# Engineering a Minibinder Against a TonB C-Terminal Domain

The target was a TonB C-terminal domain-containing protein from Alphaproteobacteria. Its binding site spanned several β-strands and the loops and helices beside them.

Target sequence: MLHLIAMAAAAVSSASTIQAAPAPALTRVEWVATPTGQDIANVYPPTAVAAGKSGAVLLDCKVATEGSLEACQVEIEDPVGLEFGLAALELAPLFKMAAKAPDGSDVAGRTIRIPIMFQIVTTGD

The starting minibinder, 88 residues long: MPEKLGERELENKDARIVAYALRLSKTSYRFEADADLRLKDGSIEILQFYQFILAKEELSEEEIEELLKEFVEDVDRFLKKIKEKLDQ

Folding the sequences together gives this model.
């Protein structure tokens, strides 16, 4: 007696156990809070201000359940030696994204790379 | 909806950058850039850049254009460093 007919239901059950690929890093997000110009001024390294130096930092962060950043690491700091990496880490708590990415997916637990630019702008006074 | 004051693009073999100058108020502006960076493995890294600008007085159109040009060039330079690190 062959018992092959009932196996169709088992195949459906097996499909329900397909592992999802890890979620990719976030690229586009909706920010609900970002640093202000005053926040940037407050953290801008004093030595860089005195020297008139600009800088750029690439942060790599995890996203907490409420859309805030956590576990940020400085991936790139340019130039080195003026504390722009530390300044960027001081700004990180001021970022908060919406709980859903624009595609409707949850942001919590994902990662994001954030380039932060520090620019001195001379006024025309 | 911030007022868009200007737009500038740059494209080379490794990157496409679209930058916007946005007015937040008469004396505050935000420059943003969307960048697509081509990596060695053929993948595209997508990054959003932010620059906040506070000015003593309203910036002229000419001042905004010059600052936007500088911003795009700075984004392009930093993308080269990002590409070097990510291609390793």
């Amino acid at each position: 007696m062959l018992h092959l007919i009932a196996m169709a239901a088992a195949a459906v059950s097996s499909a329900s156990t397909i592992q999802a690929a890890p979620a990719p890093a976030l690229t586009r997000v909706e920010w609900v809070a970002t640093p202000t110009g005053q926040d940037i001024a407050n953290v801008y390294p004093p030595t860089a201000v005195a020297a008139g130096k600009s800088g750029a930092v690439l942060l790599d962060c995890k996203v907490a359940t409420e859309g805030s950043l956590e576990a940020c690491q400085v991936e790139i700091e340019d130039p080195v030696g003026l504390e722009f990496g530390l300044a960027a880490l001081e700004l990180a708590p001021l970022f908060k994204m919406a709980a859903k990415a624009p595609d409707g997916s949850d942001v919590a637990g994902r990662t994001i790379r954030i380039p932060i630019m520090f620019q001195i702008v001379t006024t025309g006074d | 909806m911030p007022e868009k004051l200007g737009e500038r693009e740059l494209e080379n073999k490794d990157a496409r950058i679209v930058a916007y100058a946005l007015r937040l108020s008469k004396t505050s502006y935000r420059f943003e850039a969307d960048a697509d960076l081509r990596l060695k493995d053929g993948s595209i890294e997508i990054l959003q850049f932010y620059q906040f600008i506070l000015a003593k007085e309203e910036l002229s159109e000419e001042e905004i254009e010059e600052l936007l040009k500088e911003f795009v060039e700075d984004v392009d330079r930093f993308l080269k460093k990002i590409k070097e690190k990510l291609d390793q």

The binder met this site mainly through its fourth strand and its helix. The strand ran past target Trp31, Pro35 and the stretch from Pro115 to Val121, while the helix reached across target Ala56 to Leu58, Glu75, Ile76 and Asp78.

All structures were predicted, and every effect described here was computed from them rather than measured. Each mutant was made from, and compared with, the best design at that point, called the template.

## The helix and the face of the target's sheet

The mutation F78Y lowered predicted affinity. In the template, Phe78 of the binder's helix lay against target Ala56, Val57, Leu58, Ile76, Asp78 and Pro115, a mostly hydrophobic patch. Tyrosine retained only Ala56, and binder Lys81 and Ile82 lost their packing against target Asp78 and Ile76, respectively. A hydroxyl group is costly to bury without a hydrogen-bond partner, which may have kept the ring from settling into the patch.

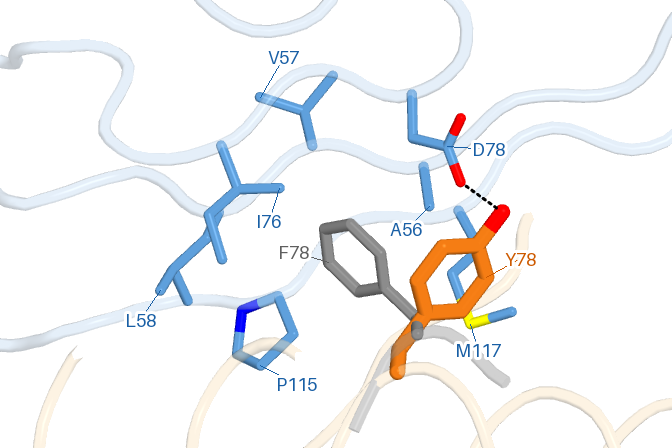
F78Y, with the old side chain in gray, the new one in orange and target residues, including Ala56, Leu58 and Ile76, in blue. Each close-up shows one of several predicted models, with close polar atoms joined by dashes; only those that persist from model to model count as bonds in the text.

With D34G, F78A and K81R together, predicted affinity was far lower. Glycine in the binder's third strand removed a salt bridge to target Arg28. The pose shifted, and binder Ala78 and Arg81 met target Ala6 in place of their former partners, while binder Ile82 left target Leu58 and Ile76. The helix appeared to have lost its seat, although no single mutation could be blamed.

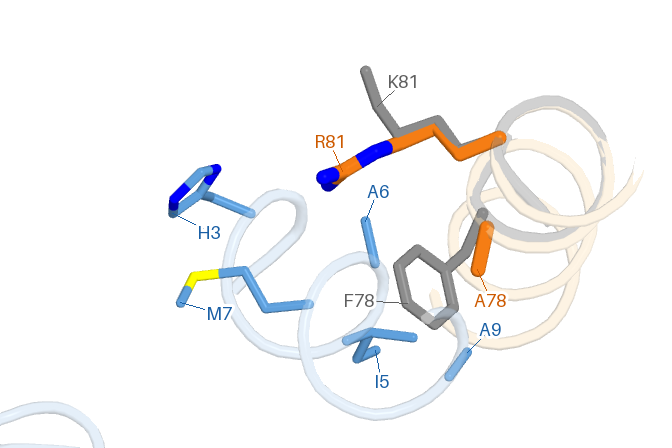
F78A and K81R near target His3, Ile5, Ala6 and Met7, with the old binder superimposed on the new pose.

F78W left predicted affinity about the same. The indole kept target Ala56, Val57 and Ile76 and reached Met117, but gave up Leu58, Asp78 and Pro115. The patch seemed able to accommodate a larger, mostly nonpolar ring without rewarding it, and the template kept Phe78.

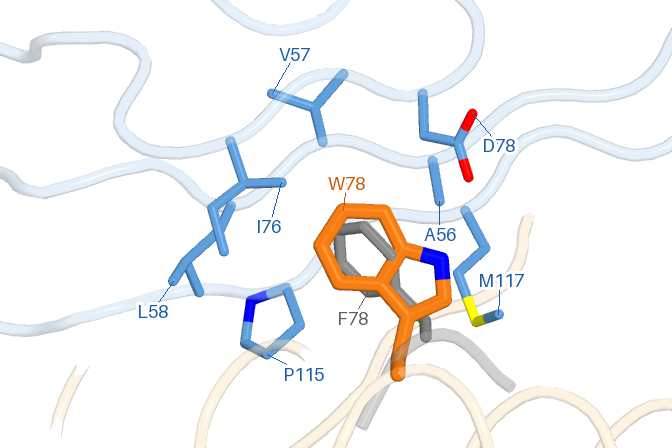
F78W among target Ala56, Val57, Leu58, Ile76 and Met117.

D74N, one helical turn away, also made little difference to predicted affinity. Both aspartate and asparagine only grazed target Met117 and Gln119, suggesting that the charge here mattered little. A salt bridge appeared elsewhere, between binder Asp36 and target Arg28, with no net benefit.

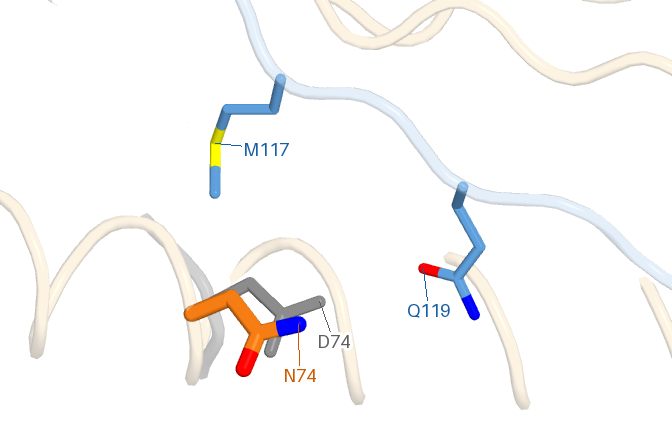
D74N beside target Met117 and Gln119.

The F78V mutant had lower predicted affinity. Valine made only a glancing contact with target Ala56, and new packing between binder Asp74 and target Met117 did not compensate. Taken with tyrosine and tryptophan, this suggested that position 78 needed reach as well as nonpolar character: a short, branched side chain could not span the patch.

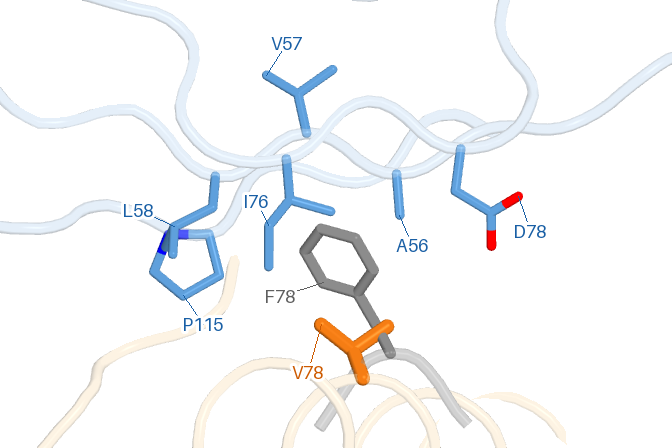
F78V facing target Ala56, Val57, Leu58, Ile76 and Pro115.

## The fourth strand near target Met117 and Val121

I53W, in the binder's fourth strand, reduced predicted affinity. Tryptophan rested against target Val121 as isoleucine had, but the pose shifted and binder Leu67 lost its own contact with that valine. The bulkier side chain may have fitted only by displacing the surrounding interface.

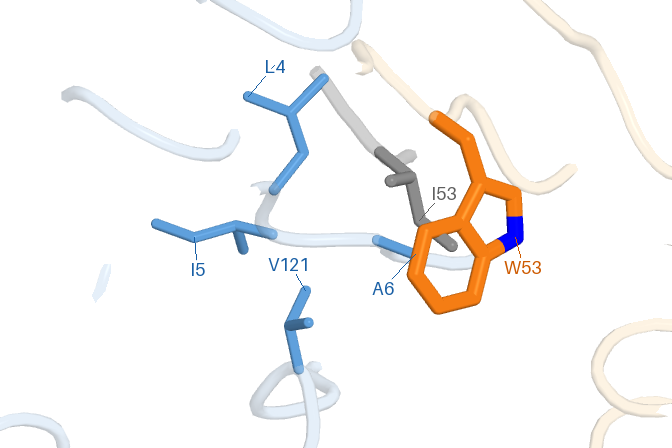
I53W with target Val121, Leu4, Ile5 and Ala6.

Combining F49L, L54T and A55N in the same strand gave lower predicted affinity. Binder Phe49 had covered target Pro115 and Met117, whereas leucine reached only Pro115. Position 54 remained at the fringe of target Gly37, and Asn55 brushed target Thr123. Uncovering the methionine was a plausible cost, but the three mutations were not separated.

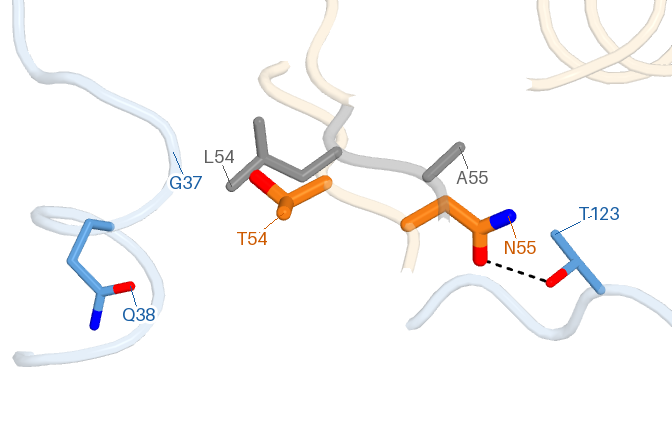
L54T and A55N near target Gly37, Gln38 and Thr123.

## The helix beside target Glu75, Ile76 and Asp78

K81Y produced no appreciable change in predicted affinity. Binder Lys81 had formed a salt bridge with target Asp78, while tyrosine merely skimmed target Ile76. Elsewhere, the binder gained a salt bridge to target Arg28 and hydrogen bonds to target Gln119 and Val121. Either the original ion pair contributed little or these gains offset its loss. The starting design remained the template.

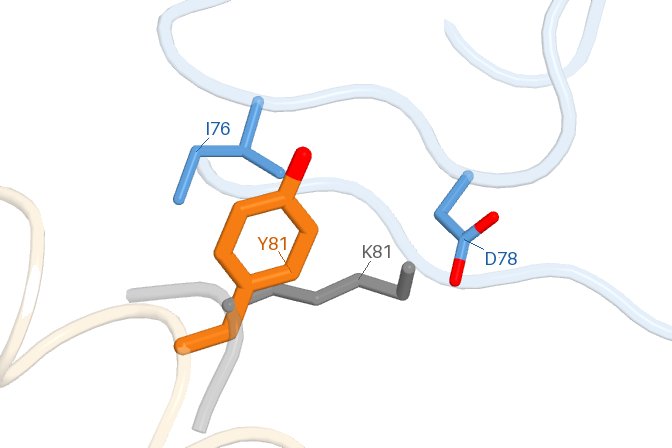
K81Y next to target Ile76 and Asp78.

K85F raised predicted affinity, and this mutant became the template. Near the end of the binder's helix, phenylalanine touched the same target residues as lysine, Glu75 and Ile76, but the pose shifted. A rigid ring probably offered a better surface than a flexible, charged chain for covering the isoleucine and the nonpolar stem of the glutamate. The repositioning of the binder may also have contributed.

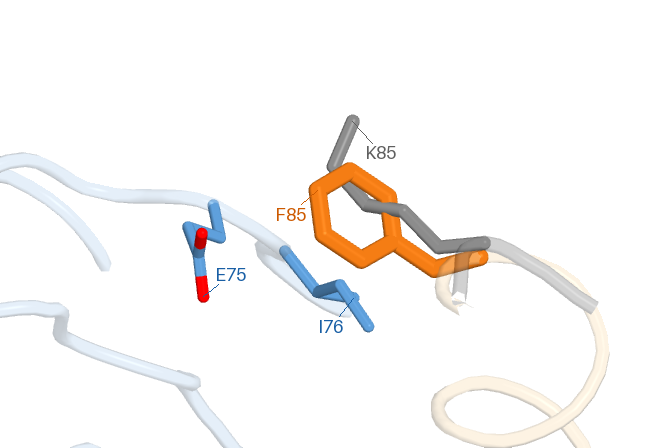
K85F beside target Glu75 and Ile76.

On this template, K81R left predicted affinity essentially unchanged and was not retained. Binder Lys81 now lay against target Asp78 without a salt bridge, and arginine restored one. Neither removing this ion pair with tyrosine nor recovering it with arginine had mattered much, consistent with the modest value of salt bridges that must compete with water.

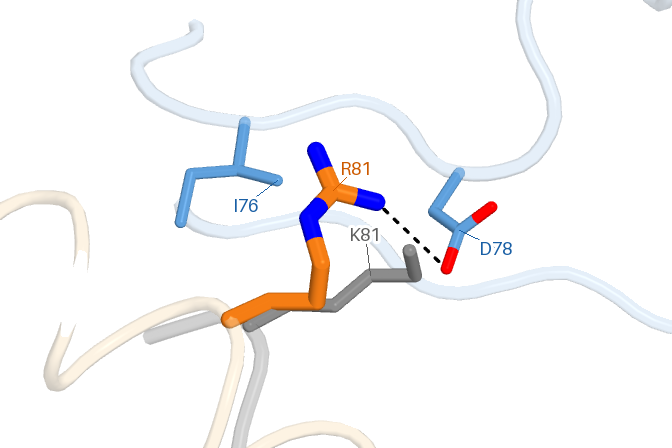
K81R alongside target Ile76 and Asp78.

## The middle of the fourth strand

Q51K gave higher predicted affinity and was carried forward with K85F. Binder Gln51 had lain across target Met117 and Gln119; lysine preserved both contacts and added a hydrogen bond to Gln119. Its methylene groups and terminal amine plausibly suited this pairing of a nonpolar and a polar neighbor. The surroundings adjusted too: binder Phe52 gained target Phe95, and binder Val75 and Phe78 gained target Met117, with Phe78 leaving target Pro115. The benefit therefore need not have come from the hydrogen bond alone.

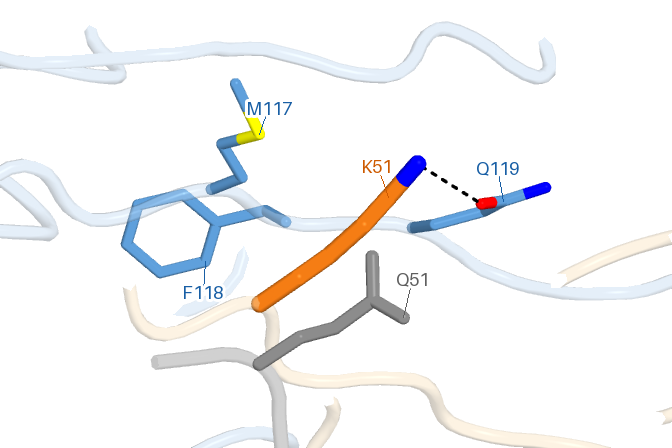
Q51K with target Met117, Phe118 and Gln119.

The mutant carrying F52S, L54P and F85K had far lower predicted affinity. In the template, binder Tyr50, Phe52 and Leu54 formed backbone hydrogen bonds along target Pro115 to Val121, pairing the two strands as in a continuous β-sheet. The Phe52 ring sat among target Pro35, Ile40, Leu91, Phe95 and Ile116, and Leu54 met target Gly37, Ile40, Ala41 and Ile120.

In the mutant, the pose shifted, and both this packing and the ladder of hydrogen bonds disappeared, although Pro54 made a backbone hydrogen bond to target Thr123. Serine is too small and polar to fill a hydrophobic pocket, and proline lacks the amide hydrogen needed for regular strand pairing. Both probably hurt, but their effects could not be separated from each other or from the reversal of K85F.

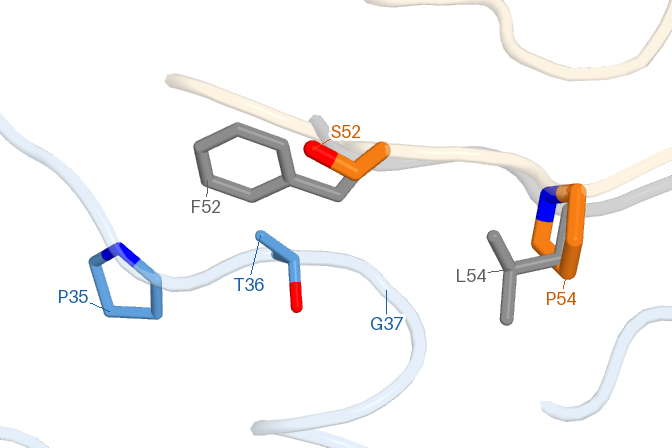
F52S and L54P near target Pro35, Thr36 and Gly37, with the old binder overlaid on the new pose.

Y50F, F52S and I53Q together also lowered predicted affinity sharply. Binder Ser52 again left the pocket, and the pose shifted. Binder Phe50 still touched target Trp31 but lost the hydrogen bond that tyrosine had made to it, along with the backbone bonds to target Pro115 and Met117. Position 53 was marginal to the interface before and after. Because both triple mutants shared F52S, loss of that ring was the likeliest common cause, though it was never tested alone.

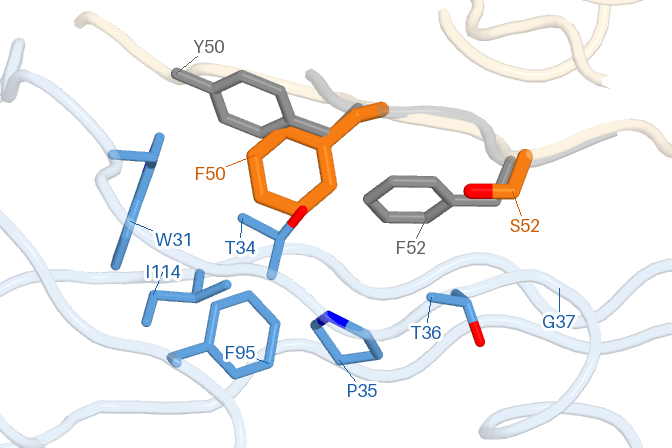
F52S and Y50F near target Trp31, Pro35, Phe95 and Ile114, with the old binder aligned to the new pose.

## The rim of the interface

With P2L, L24M and A55S, predicted affinity was higher, and all three entered the template. Binder position 2, in a loop, had no lasting contact with the target in either form. In the second strand, Met24 brushed target Pro35, Thr36 and Gly37, where leucine had brushed only Pro35. Position 55 stayed at the edge of target Val121. These faint contacts did not explain the gain.

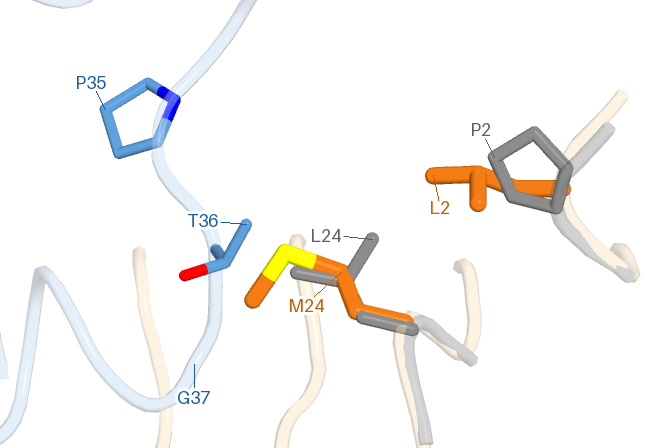
L24M and P2L, shown with target Pro35, Thr36 and Gly37.

Q48T had little effect on predicted affinity and was not kept. Binder Gln48, early in the fourth strand, had leaned against target Arg28, whereas the shorter threonine only grazed target Thr27 and Pro115. Binder Leu47 gained a contact with target Arg113, so one peripheral interaction may simply have replaced another.

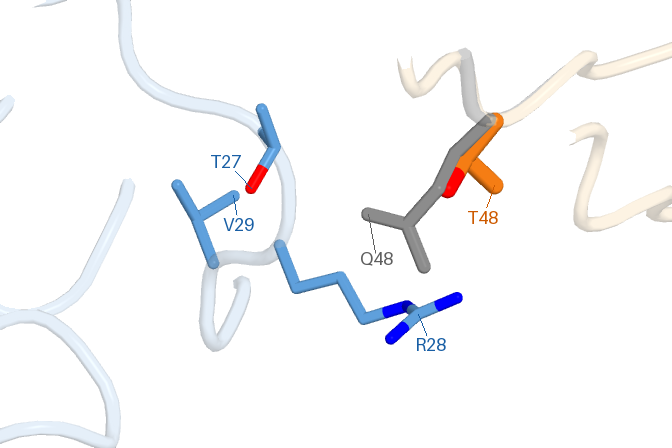
Q48T near target Thr27, Arg28 and Val29.

## The aromatic face of the helix

After F85H, predicted affinity was much as before, and the template kept Phe85. Histidine lay against target Glu75 and Ile76 just as phenylalanine had. Since a more polar ring served about equally well, the earlier advantage over lysine may have reflected a flat shape, or the removal of a full charge, more than hydrophobicity alone.

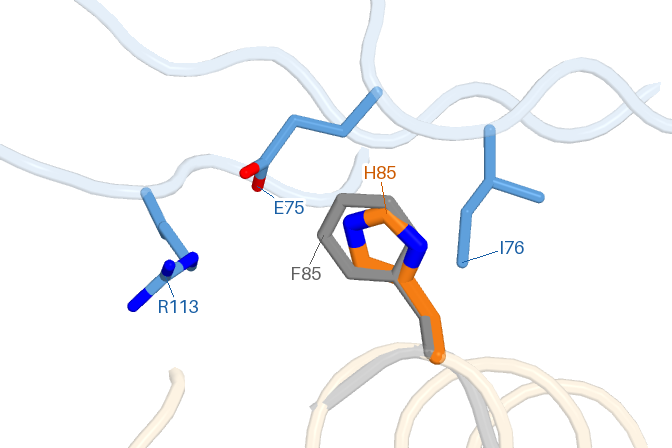
F85H with target Glu75, Ile76 and Arg113.

The combination of F71S, V75A and F78W lowered predicted affinity. Binder Ser71 lost the contact that phenylalanine had made with target Met117, while position 75 remained only just within reach of that methionine. Trp78 kept all the partners of Phe78 and added target Asp78, but binder Leu67 and Ile82 lost target Val121 and Ile76, respectively. New contacts, including one from binder Phe31 to target Met117, did not compensate. F78W alone had been neutral on an earlier template, so the smaller side chains at 71 and 75 were the more probable cause.

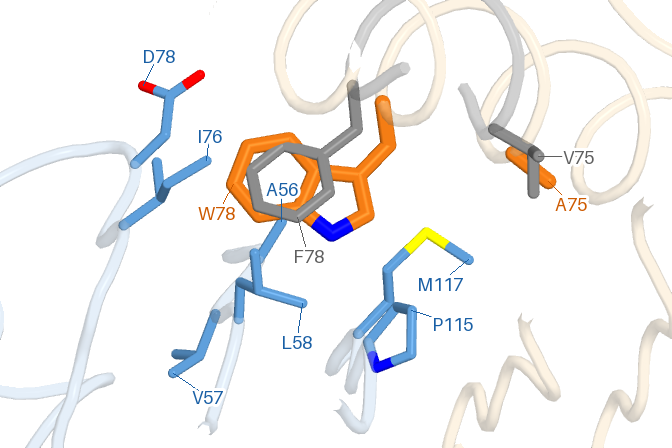
F78W and V75A facing target Ala56, Leu58, Ile76, Asp78 and Met117.

## The interface as a whole

The best design carried P2L, L24M, Q51K, A55S and K85F. Its predicted affinity was far higher than that of the starting design, and its interface was modelled with confidence.

Final sequence: MLEKLGERELENKDARIVAYALRMSKTSYRFEADADLRLKDGSIEILQFYKFILSKEELSEEEIEELLKEFVEDVDRFLKKIKEFLDQ

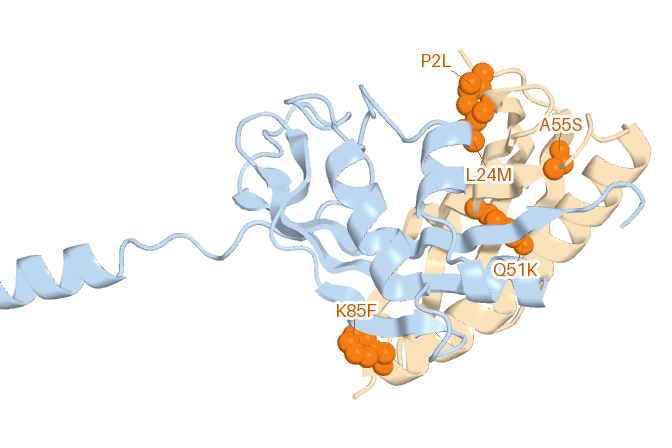
The final complex, with the target in pale blue, the binder in pale orange and side chains that differ from the start as orange spheres.

The predictions favored a binder that paired a strand with target Pro115 to Val121 through backbone hydrogen bonds at binder positions 50, 52 and 54. These alternating positions also supplied the packing: a tyrosine against target Trp31, a phenylalanine in the pocket around target Ile40, Phe95 and Ile116, and a leucine beside target Ala41 and Ile120. On the strand's other face, binder Phe49 and Lys51 joined Phe71 of the helix around target Met117, with the lysine also hydrogen bonding to target Gln119.

Along the helix, the predictions favored a large, nonpolar ring at binder position 78, over target Ala56 to Leu58 and Ile76, and a ring such as phenylalanine or histidine at 85. Positions 48, 74 and 81 tolerated the substitutions tried. The predictions disfavored a hydroxyl-bearing ring or a short side chain at 78 and tryptophan at 53. On the less direct evidence of combined mutations, they also argued against proline in the pairing strand and against shrinking the binder's aromatic side chains at 49, 52 and 71.